# Fitting an antibody to an arginine-rich site on a Rubrobacter thioesterase

How do you grip a surface made largely of long, charged side chains? This site on a PaaI family thioesterase from Rubrobacter mixes arginines with glutamates and exposed strand backbone. Covering such groups strips away their water, so a binder has to compensate with well-placed polar partners.

Target sequence: MAQEYRTYSPAYCFGCGAENPIGLHLDIEFEEGGVARALFTPQRPHSGYPNMVHGGIVATLLDEVLAQAVYNEREGAVTAKMETTFRRPLEPGETVEVRGWVESIRGRRIVSRGEIRRAEDGALIAEARGVFMSLRGGDTPGQG

Starting antibody Fv: VH: QVQLQQSGTELKKPGASVKISCKATGYTDTSQGTEWIKQRPGHGLEWIGEIILSNGITNYNENFKGKATFTANTSSNTVYMQLSSLTSEDSAVYYCARDGKYSDRYYWGQGTLVTVSA VL: DIVMTQSQKFMSTSVGDRVSVTCKASQNIDDELAWYQEKPGQSPKTLIYSASNRASGVPDRFTGSASGTDFTLTITNVQSEDLAEYFCQQDDYLPVTFGGGTKLEIK

The predicted pose of the binder on its target:
Amino acid sequence: MAQEYRTYSPAYCFGCGAENPIGLHLDIEFEEGGVARALFTPQRPHSGYPNMVHGGIVATLLDEVLAQAVYNEREGAVTAKMETTFRRPLEPGETVEVRGWVESIRGRRIVSRGEIRRAEDGALIAEARGVFMSLRGGDTPGQG
Amino acid sequence: QVQLQQSGTELKKPGASVKISCKATGYTDTSQGTEWIKQRPGHGLEWIGEIILSNGITNYNENFKGKATFTANTSSNTVYMQLSSLTSEDSAVYYCARDGKYSDRYYWGQGTLVTVSA
Amino acid sequence: DIVMTQSQKFMSTSVGDRVSVTCKASQNIDDELAWYQEKPGQSPKTLIYSASNRASGVPDRFTGSASGTDFTLTITNVQSEDLAEYFCQQDDYLPVTFGGGTKLEIK
């Protein structure tokens, strides 16, 4: 059976937008169960301290995959809260695997989780929990 | 009206297993988690876990891992909970519950009494 | 796990009185708290969601409030049909956890 996942990639999105000249250009793919996944190799322009990727870039990677996993379940959901835990520093040039997935759906509230792991050795770089609120309850008109 | 209808009373012997059903009728959002809650006299309510029917995501309370297993039949909007290796501690009323699409309603099944005795 | 503490297991009141049931969370749960009523022989019924919002069909004599991690269910003009056990529940973090319950007796 073919799996169809909802994707949303506005052209100028900082995370995944193809036309944003300073964007991260994440290429989000979906795994079974609606897990949003991307590979990313940060570069020198993504630095905070010398030879260290800025925490804001790490947080943006997580935000993008958390949101994409939620979008697959609900159109029009917005981030209400994101909690990020930084476990290890990331150096420019180190490829990471970024994953996000839905944990729970309760009414208008969707909780998703995500993690960044170094591709070379699987080490956990960072993880997040996001709370998203659907704008219209997530149902199509006429479903009640 | 949304209604959660559970299967009937079960009488079991220690070591057996039991499978409880919870069928939703009415207009329901299949992406909402269906939760299972245990109630014993004097012990209050314990959350066993949940399953999201539309994508199969499950979350188990650590205390019930290995005890409870959730499955679903999407076409019949029915969720199942199997309890294995029954002991007298598993004697309880078990509820299923599901949130409404606007978070202003929370639906409970009628409860299923499971009695485990020698 | 987040511990939900209802320190009073039993409360006694009279018709027409005002009563408050309390619940304390072991950590911040924002407003992700619900109150349930369980009458003898019946399944639980939702009274309050998101700490302060009444569920559909619940009389306005039931109100929920919060201060930090302290949550209160207040029943004004208590009626004889309010004889029940009252539970709080948090669902901010998994596992979902419940308070131990408070049994309300009506004289």
């Amino acid at each position: 059976m073919a799996q169809e996942y909802r994707t949303y990639s506005p052209a100028y999105c900082f995370g995944c937008g193809a036309e944003n000249p300073i964007g991260l250009h994440l290429d989000i793919e979906f795994e079974e169960g609606g897990v949003a996944r991307a590979l990313f190799t940060p570069q020198r322009p993504h630095s905070g301290y010398p030879n260290m990727v800025h925490g804001g870039i790490v947080a943006t990677l997580l935000d993008e995959v958390l949101a994409q996993a939620v979008y697959n379940e609900r159109e029009g959901a917005v981030t209400a809260k994101m909690e990020t835990t930084f476990r290890r520093p990331l150096e420019p040039g180190e490829t990471v695997e970024v994953r996000g997935w839905v944990e729970s759906i309760r009414g208008r509230r969707i909780v998703s989780r995500g993690e960044i792991r170094r591709a070379e050795d699987g080490a956990l770089i960072a993880e997040a929990r996001g709370v998203f609120m659907s704008l219209r309850g997530g149902d199509t008109p006429g479903q009640g | 009206q949304v209604q959660l209808q559970q299967s009937g009373t079960e009488l079991k012997k220690p070591g057996a297993s039991v499978k409880i059903s919870c069928k939703a009728t009415g207009y329901t959002d299949t992406s909402q988690g269906t939760e299972w809650i245990k109630q014993r006299p004097g012990h209050g309510l314990e959350w066993i876990g949940e399953i999201i029917l539309s994508n199969g995501i499950t979350n188990y309370n650590e205390n019930f891992k290995g005890k409870a297993t959730f499955t679903a039949n999407t076409s019949s909007n029915t969720v199942y909970m199997q309890l294995s290796s029954l002991t007298s501690e598993d004697s309880a009323v078990y509820y299923c519950a599901r949130d409404g699409k606007y978070s202003d309603r929370y639906y409970w099944g009628q409860g299923t009494l499971v009695t485990v005795s020698a | 796990d987040i511990v939900m503490t209802q320190s009073q297991k039993f409360m006694s009141t009279s018709v027409g009185d005002r009563v408050s049931v309390t619940c304390k969370a072991s950590q911040n749960i924002d407003d992700e708290l619900a109150w349930y009523q369980e009458k003898p022989g019946q399944s639980p019924k939702t009274l309050i969601y998101s700490a302060s919002n009444r569920a559909s069909g619940v009389p306005d004599r039931f109100t929920g409030s919060a201060s930090g991690t302290d949550f209160t269910l207040t029943i004004t003009n208590v009626q004889s049909e309010d004889l029940a056990e009252y539970f709080c529940q948090q669902d901010d973090y998994l596992p979902v956890t419940f308070g131990g319950g408070t049994k309300l007796e009506i004289k």

H: and L: mark the antibody's heavy and light chains, and unprefixed residues belong to the target. Numbering is sequential along each chain. All structures here were predicted by computer, and the outcomes were calculated from their interfaces rather than measured. Each design was built on and compared with the baseline, meaning the best design up to that point.

## 1. H:Y27R + H:S31A + L:L94A

This triple mutation underperformed the starting Fv by a wide margin in silico. Originally, H:S31 hydrogen-bonded to R74, L:L94 rested against E103, and H:Y27 had no consistent partner. The variant could not be placed reliably. Losing the hydroxyl or the leucine's bulk may have mattered, but the three effects could not be separated.

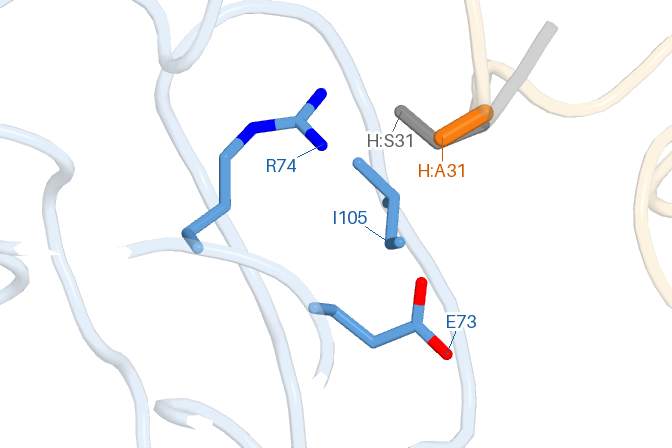
H:S31A laid onto the baseline pose near E73, R74 and I105, with the old side chain gray, the new one orange and target residues blue. Only one of the repeated predictions is pictured each time, with dashes for its possible hydrogen bonds; the text counts only contacts that most of the models share.

## 2. H:K101L

H:K101L matched the baseline in silico and was not kept. The CDR-H3 lysine only grazed G107 and R108, and leucine did likewise while also brushing G138. Apparently neither contributed much in this background.

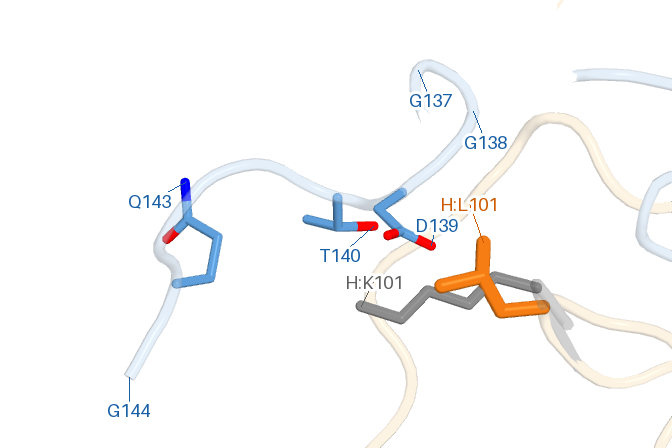
H:K101L beside target residues including G137, G138 and D139.

## 3. H:Q32K + H:I57T + H:N59S

Together, these mutations underperformed badly in silico. H:Q32 and H:N59 had hydrogen-bonded to the backbone of G107 and E103, respectively, while H:I57 lay against V102. No dependable pose emerged afterward. Backbone hydrogen bonds demand precise reach, which lysine and serine may have lacked, though no single mutation could be blamed.

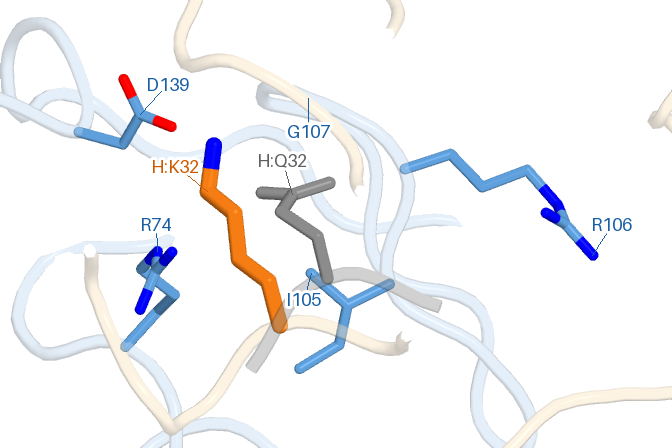
H:Q32K with R74, I105, R106, G107 and D139.

## 4. H:D29S

On its own, H:D29S heavily underperformed the baseline in silico. The CDR-H1 aspartate had formed a salt bridge with R74, and with serine the binding mode became uncertain. Serine is polar but shorter and uncharged, suggesting that this loop arginine needed the carboxylate.

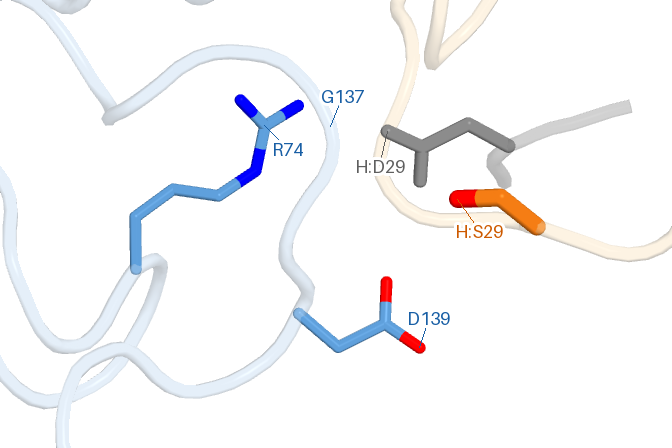
H:D29S near R74, G137 and D139.

## 5. H:S31D

With H:S31D, the design underperformed sharply in silico. Swapping serine's hydrogen bond to R74 for a possible salt bridge looks attractive on paper, but no convincing complex was predicted. With H:D29 already on R74 and the target's E73 nearby, another acid may have been repelled or simply fitted poorly.

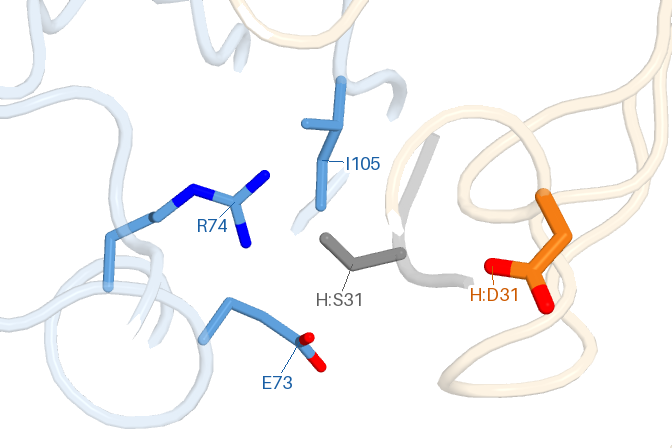
H:S31D superimposed on the baseline pose, with E73, R74 and I105.

## 6. H:N55I + H:K101R + L:Y93F

This combination greatly underperformed in silico. H:N55 had hydrogen-bonded to E73, and L:Y93 to E83 while leaning on R129; H:K101 had been peripheral. Isoleucine and phenylalanine side chains cannot make those bonds. That was a plausible cause, although the variant's placement was too uncertain to confirm it.

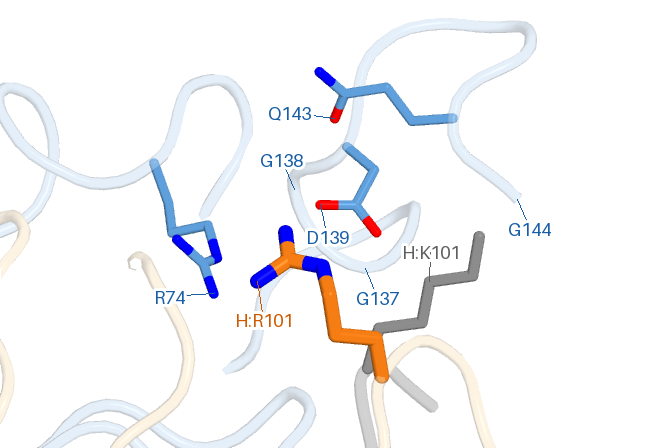
H:K101R overlaid on the baseline pose near R74, G137, G138 and D139.

## 7. H:S31E + H:E35D + H:I57D

In silico, these acidic replacements underperformed severely. The original residues had supplied a hydrogen bond to R74, a salt bridge to R106 and packing against V102, respectively. No trustworthy pose remained. The shorter acid at H:35 might have fallen short of R106, but either added charge could also have hurt. The starting Fv remained the baseline.

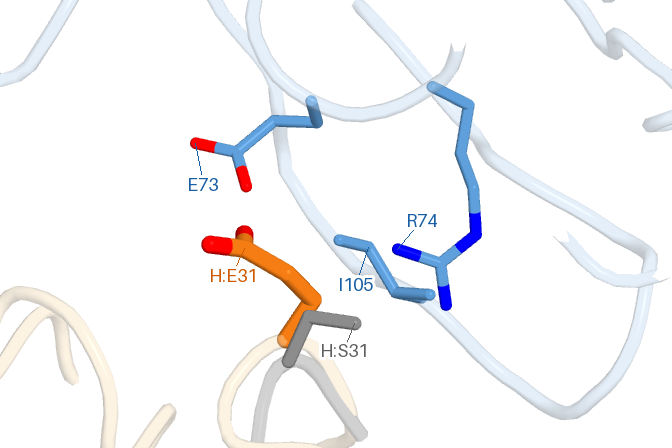
H:S31E mapped onto the baseline pose beside E73, R74 and I105.

## 8. H:I57R + H:D99S + H:Y102D

This set outperformed the starting Fv in silico and became the baseline. Where isoleucine had touched V102, H:R57 lay against W101, and nearby H:S54 gained a hydrogen bond to E73. H:S99 preserved the packing on R106. H:D102 only skimmed R108, whereas tyrosine had also brushed R136 and G137.

Arginine's long chain and flat, cationic tip suit a tryptophan ring, and aspartate may have suited the basic surroundings of R108. The gain nevertheless belonged to all three mutations jointly.

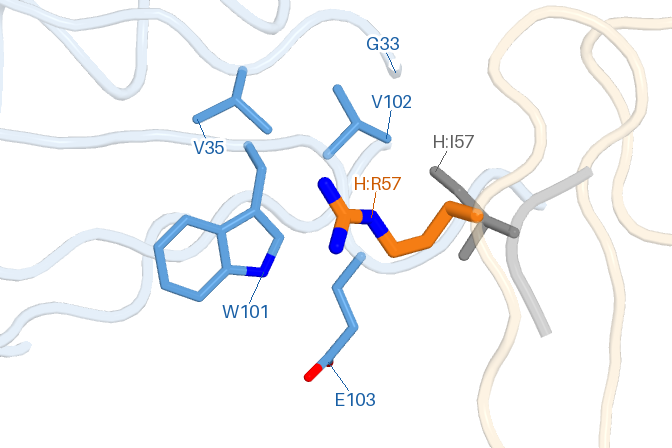
H:I57R among G33, V35, W101, V102 and E103.

## 9. H:S54T

H:S54T performed on par with the new baseline in silico, so serine stayed. Both residues hydrogen-bonded to the helix residue E73. The shared hydroxyl seemed to do the work, with threonine's methyl merely tolerated.

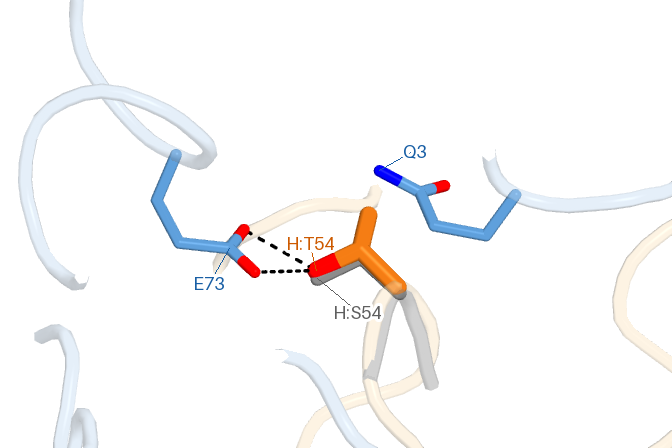
H:S54T next to Q3 and E73.

## 10. H:N55H

The H:N55H design came out level in silico and was set aside. Histidine retained asparagine's hydrogen bond to E73 and its contact with G33, adding packing against Y5 and E73 and a hydrogen bond to the G33 backbone. Meanwhile, H:I52 lost contact with I105, which may have offset those additions.

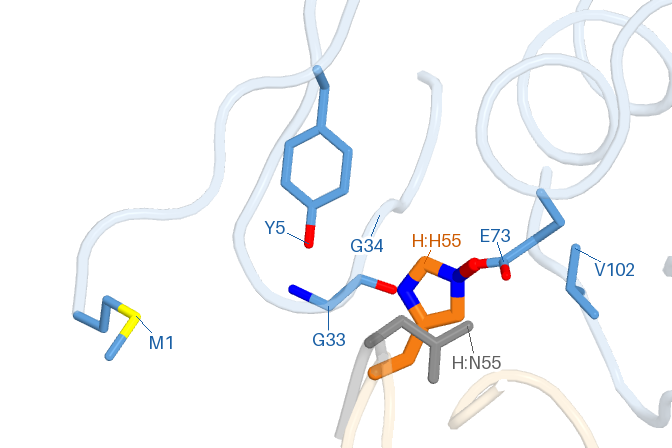
H:N55H with neighbors including Y5, G33 and E73.

## 11. H:D104Q

H:D104Q outperformed the baseline in silico and was carried forward. The aspartate had made no lasting target contact, whereas glutamine settled against both R106 and R109. Elsewhere, H:D29 gained contact with G138, and H:D102 hydrogen-bonded to the G137 backbone. Giving up an acid near arginines seems counterintuitive, but reach and packing probably counted for more than a charge with no steady target partner.

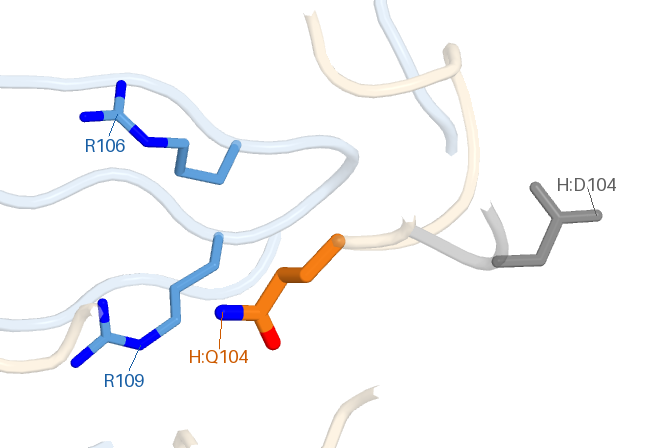
H:D104Q beside R106 and R109, with the previous binder laid onto the new pose.

## 12. H:G100E

Introducing H:G100E gave a design that underperformed in silico, and glycine was retained. Both residues made only glancing contact with G107, so glutamate found no salt bridge, and H:D29 lost its contact with G138. Glycine may have permitted a CDR-H3 shape that glutamate disturbed.

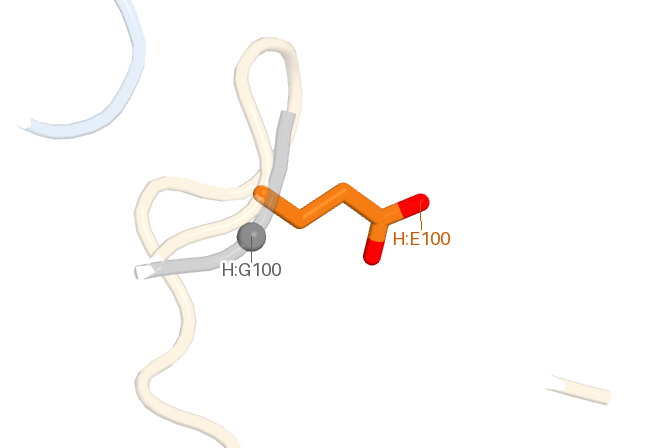
H:G100E, with no target residue close enough to be drawn.

## 13. H:Y106K

In silico, H:Y106K outperformed the baseline, and this design took its place. The tyrosine had lightly touched the target's R106. Lysine put a positive charge near that same arginine, and the hydrogen bond from H:D102 to G137 disappeared. Both changes would ordinarily look unfavorable, so the contacts did not explain the gain.

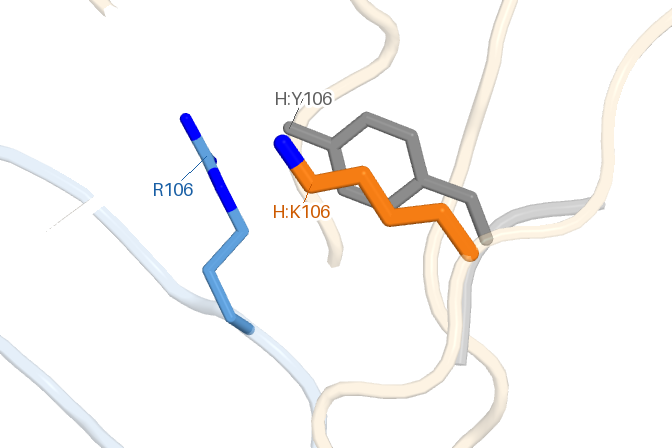
H:Y106K near the target's R106.

## 14. L:Y93R

L:Y93R roughly tied with the baseline in silico and was not adopted. Arginine turned tyrosine's hydrogen bond with E83 into a salt bridge and still lay against R129. It also brought positive charge close to R113 and R129, so attraction and repulsion may have canceled.

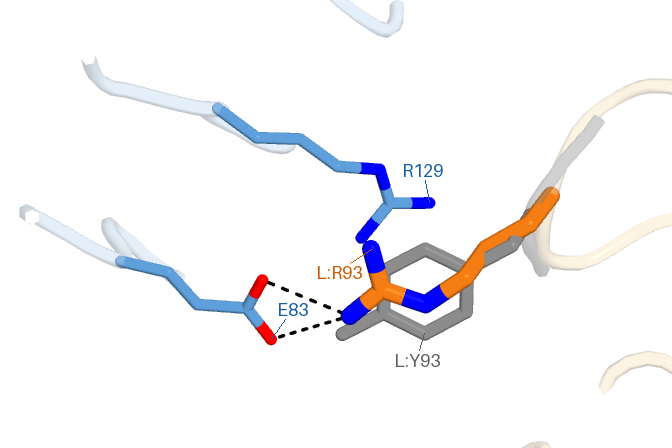
L:Y93R with E83 and R129.

## The resulting design

Design 13 was the best overall, carrying H:I57R + H:D99S + H:Y102D + H:D104Q + H:Y106K. It far outperformed the starting Fv in silico, and its interface was predicted with confidence.

Final sequence: VH: QVQLQQSGTELKKPGASVKISCKATGYTDTSQGTEWIKQRPGHGLEWIGEIILSNGRTNYNENFKGKATFTANTSSNTVYMQLSSLTSEDSAVYYCARSGKDSQRKYWGQGTLVTVSA VL: DIVMTQSQKFMSTSVGDRVSVTCKASQNIDDELAWYQEKPGQSPKTLIYSASNRASGVPDRFTGSASGTDFTLTITNVQSEDLAEYFCQQDDYLPVTFGGGTKLEIK

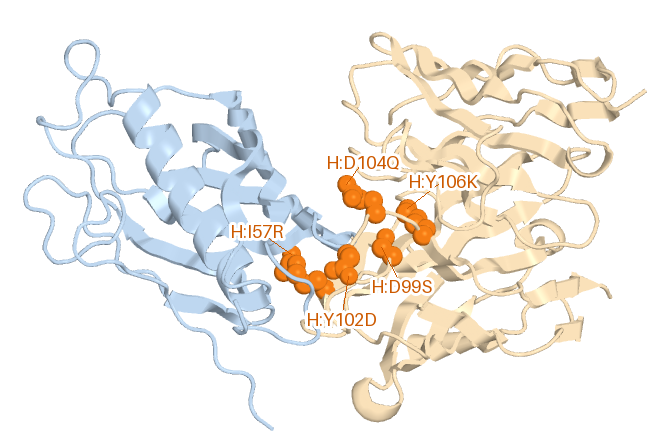
The whole final complex, with the target pale blue, the binder pale orange and side chains that differ from the start as orange spheres.

## What this target wants from a binder

The predictions favored carboxylates placed directly on the target's basic residues. In the final model, H:E35, H:E50 and L:D91 paired with R106, L:E32 and L:D92 with R109, L:D92 also with R129, and L:D30 with K81. H:D29 paired with R74, and it was the only one of these acids tested alone.

Around them, the models favored neutral hydrogen-bonding groups: serine at H:31 for R74, and a hydroxyl at H:54 plus asparagine or histidine at H:55 for E73. H:Q32, H:G33 and H:N59 held the target backbone at G107, I105 and E103. Packing came from glutamine at H:104 against R106 and R109, and from arginine at H:57 against W101, although the latter was never tested alone. At L:93, either tyrosine or arginine served E83 and R129.

The predictions argued against removing the acid at H:29 and, less directly, against stripping several hydrogen bonds at once. They also disfavored adding acids merely because the site is rich in arginine, as at H:31 and H:100. Placement appeared to matter more than net charge.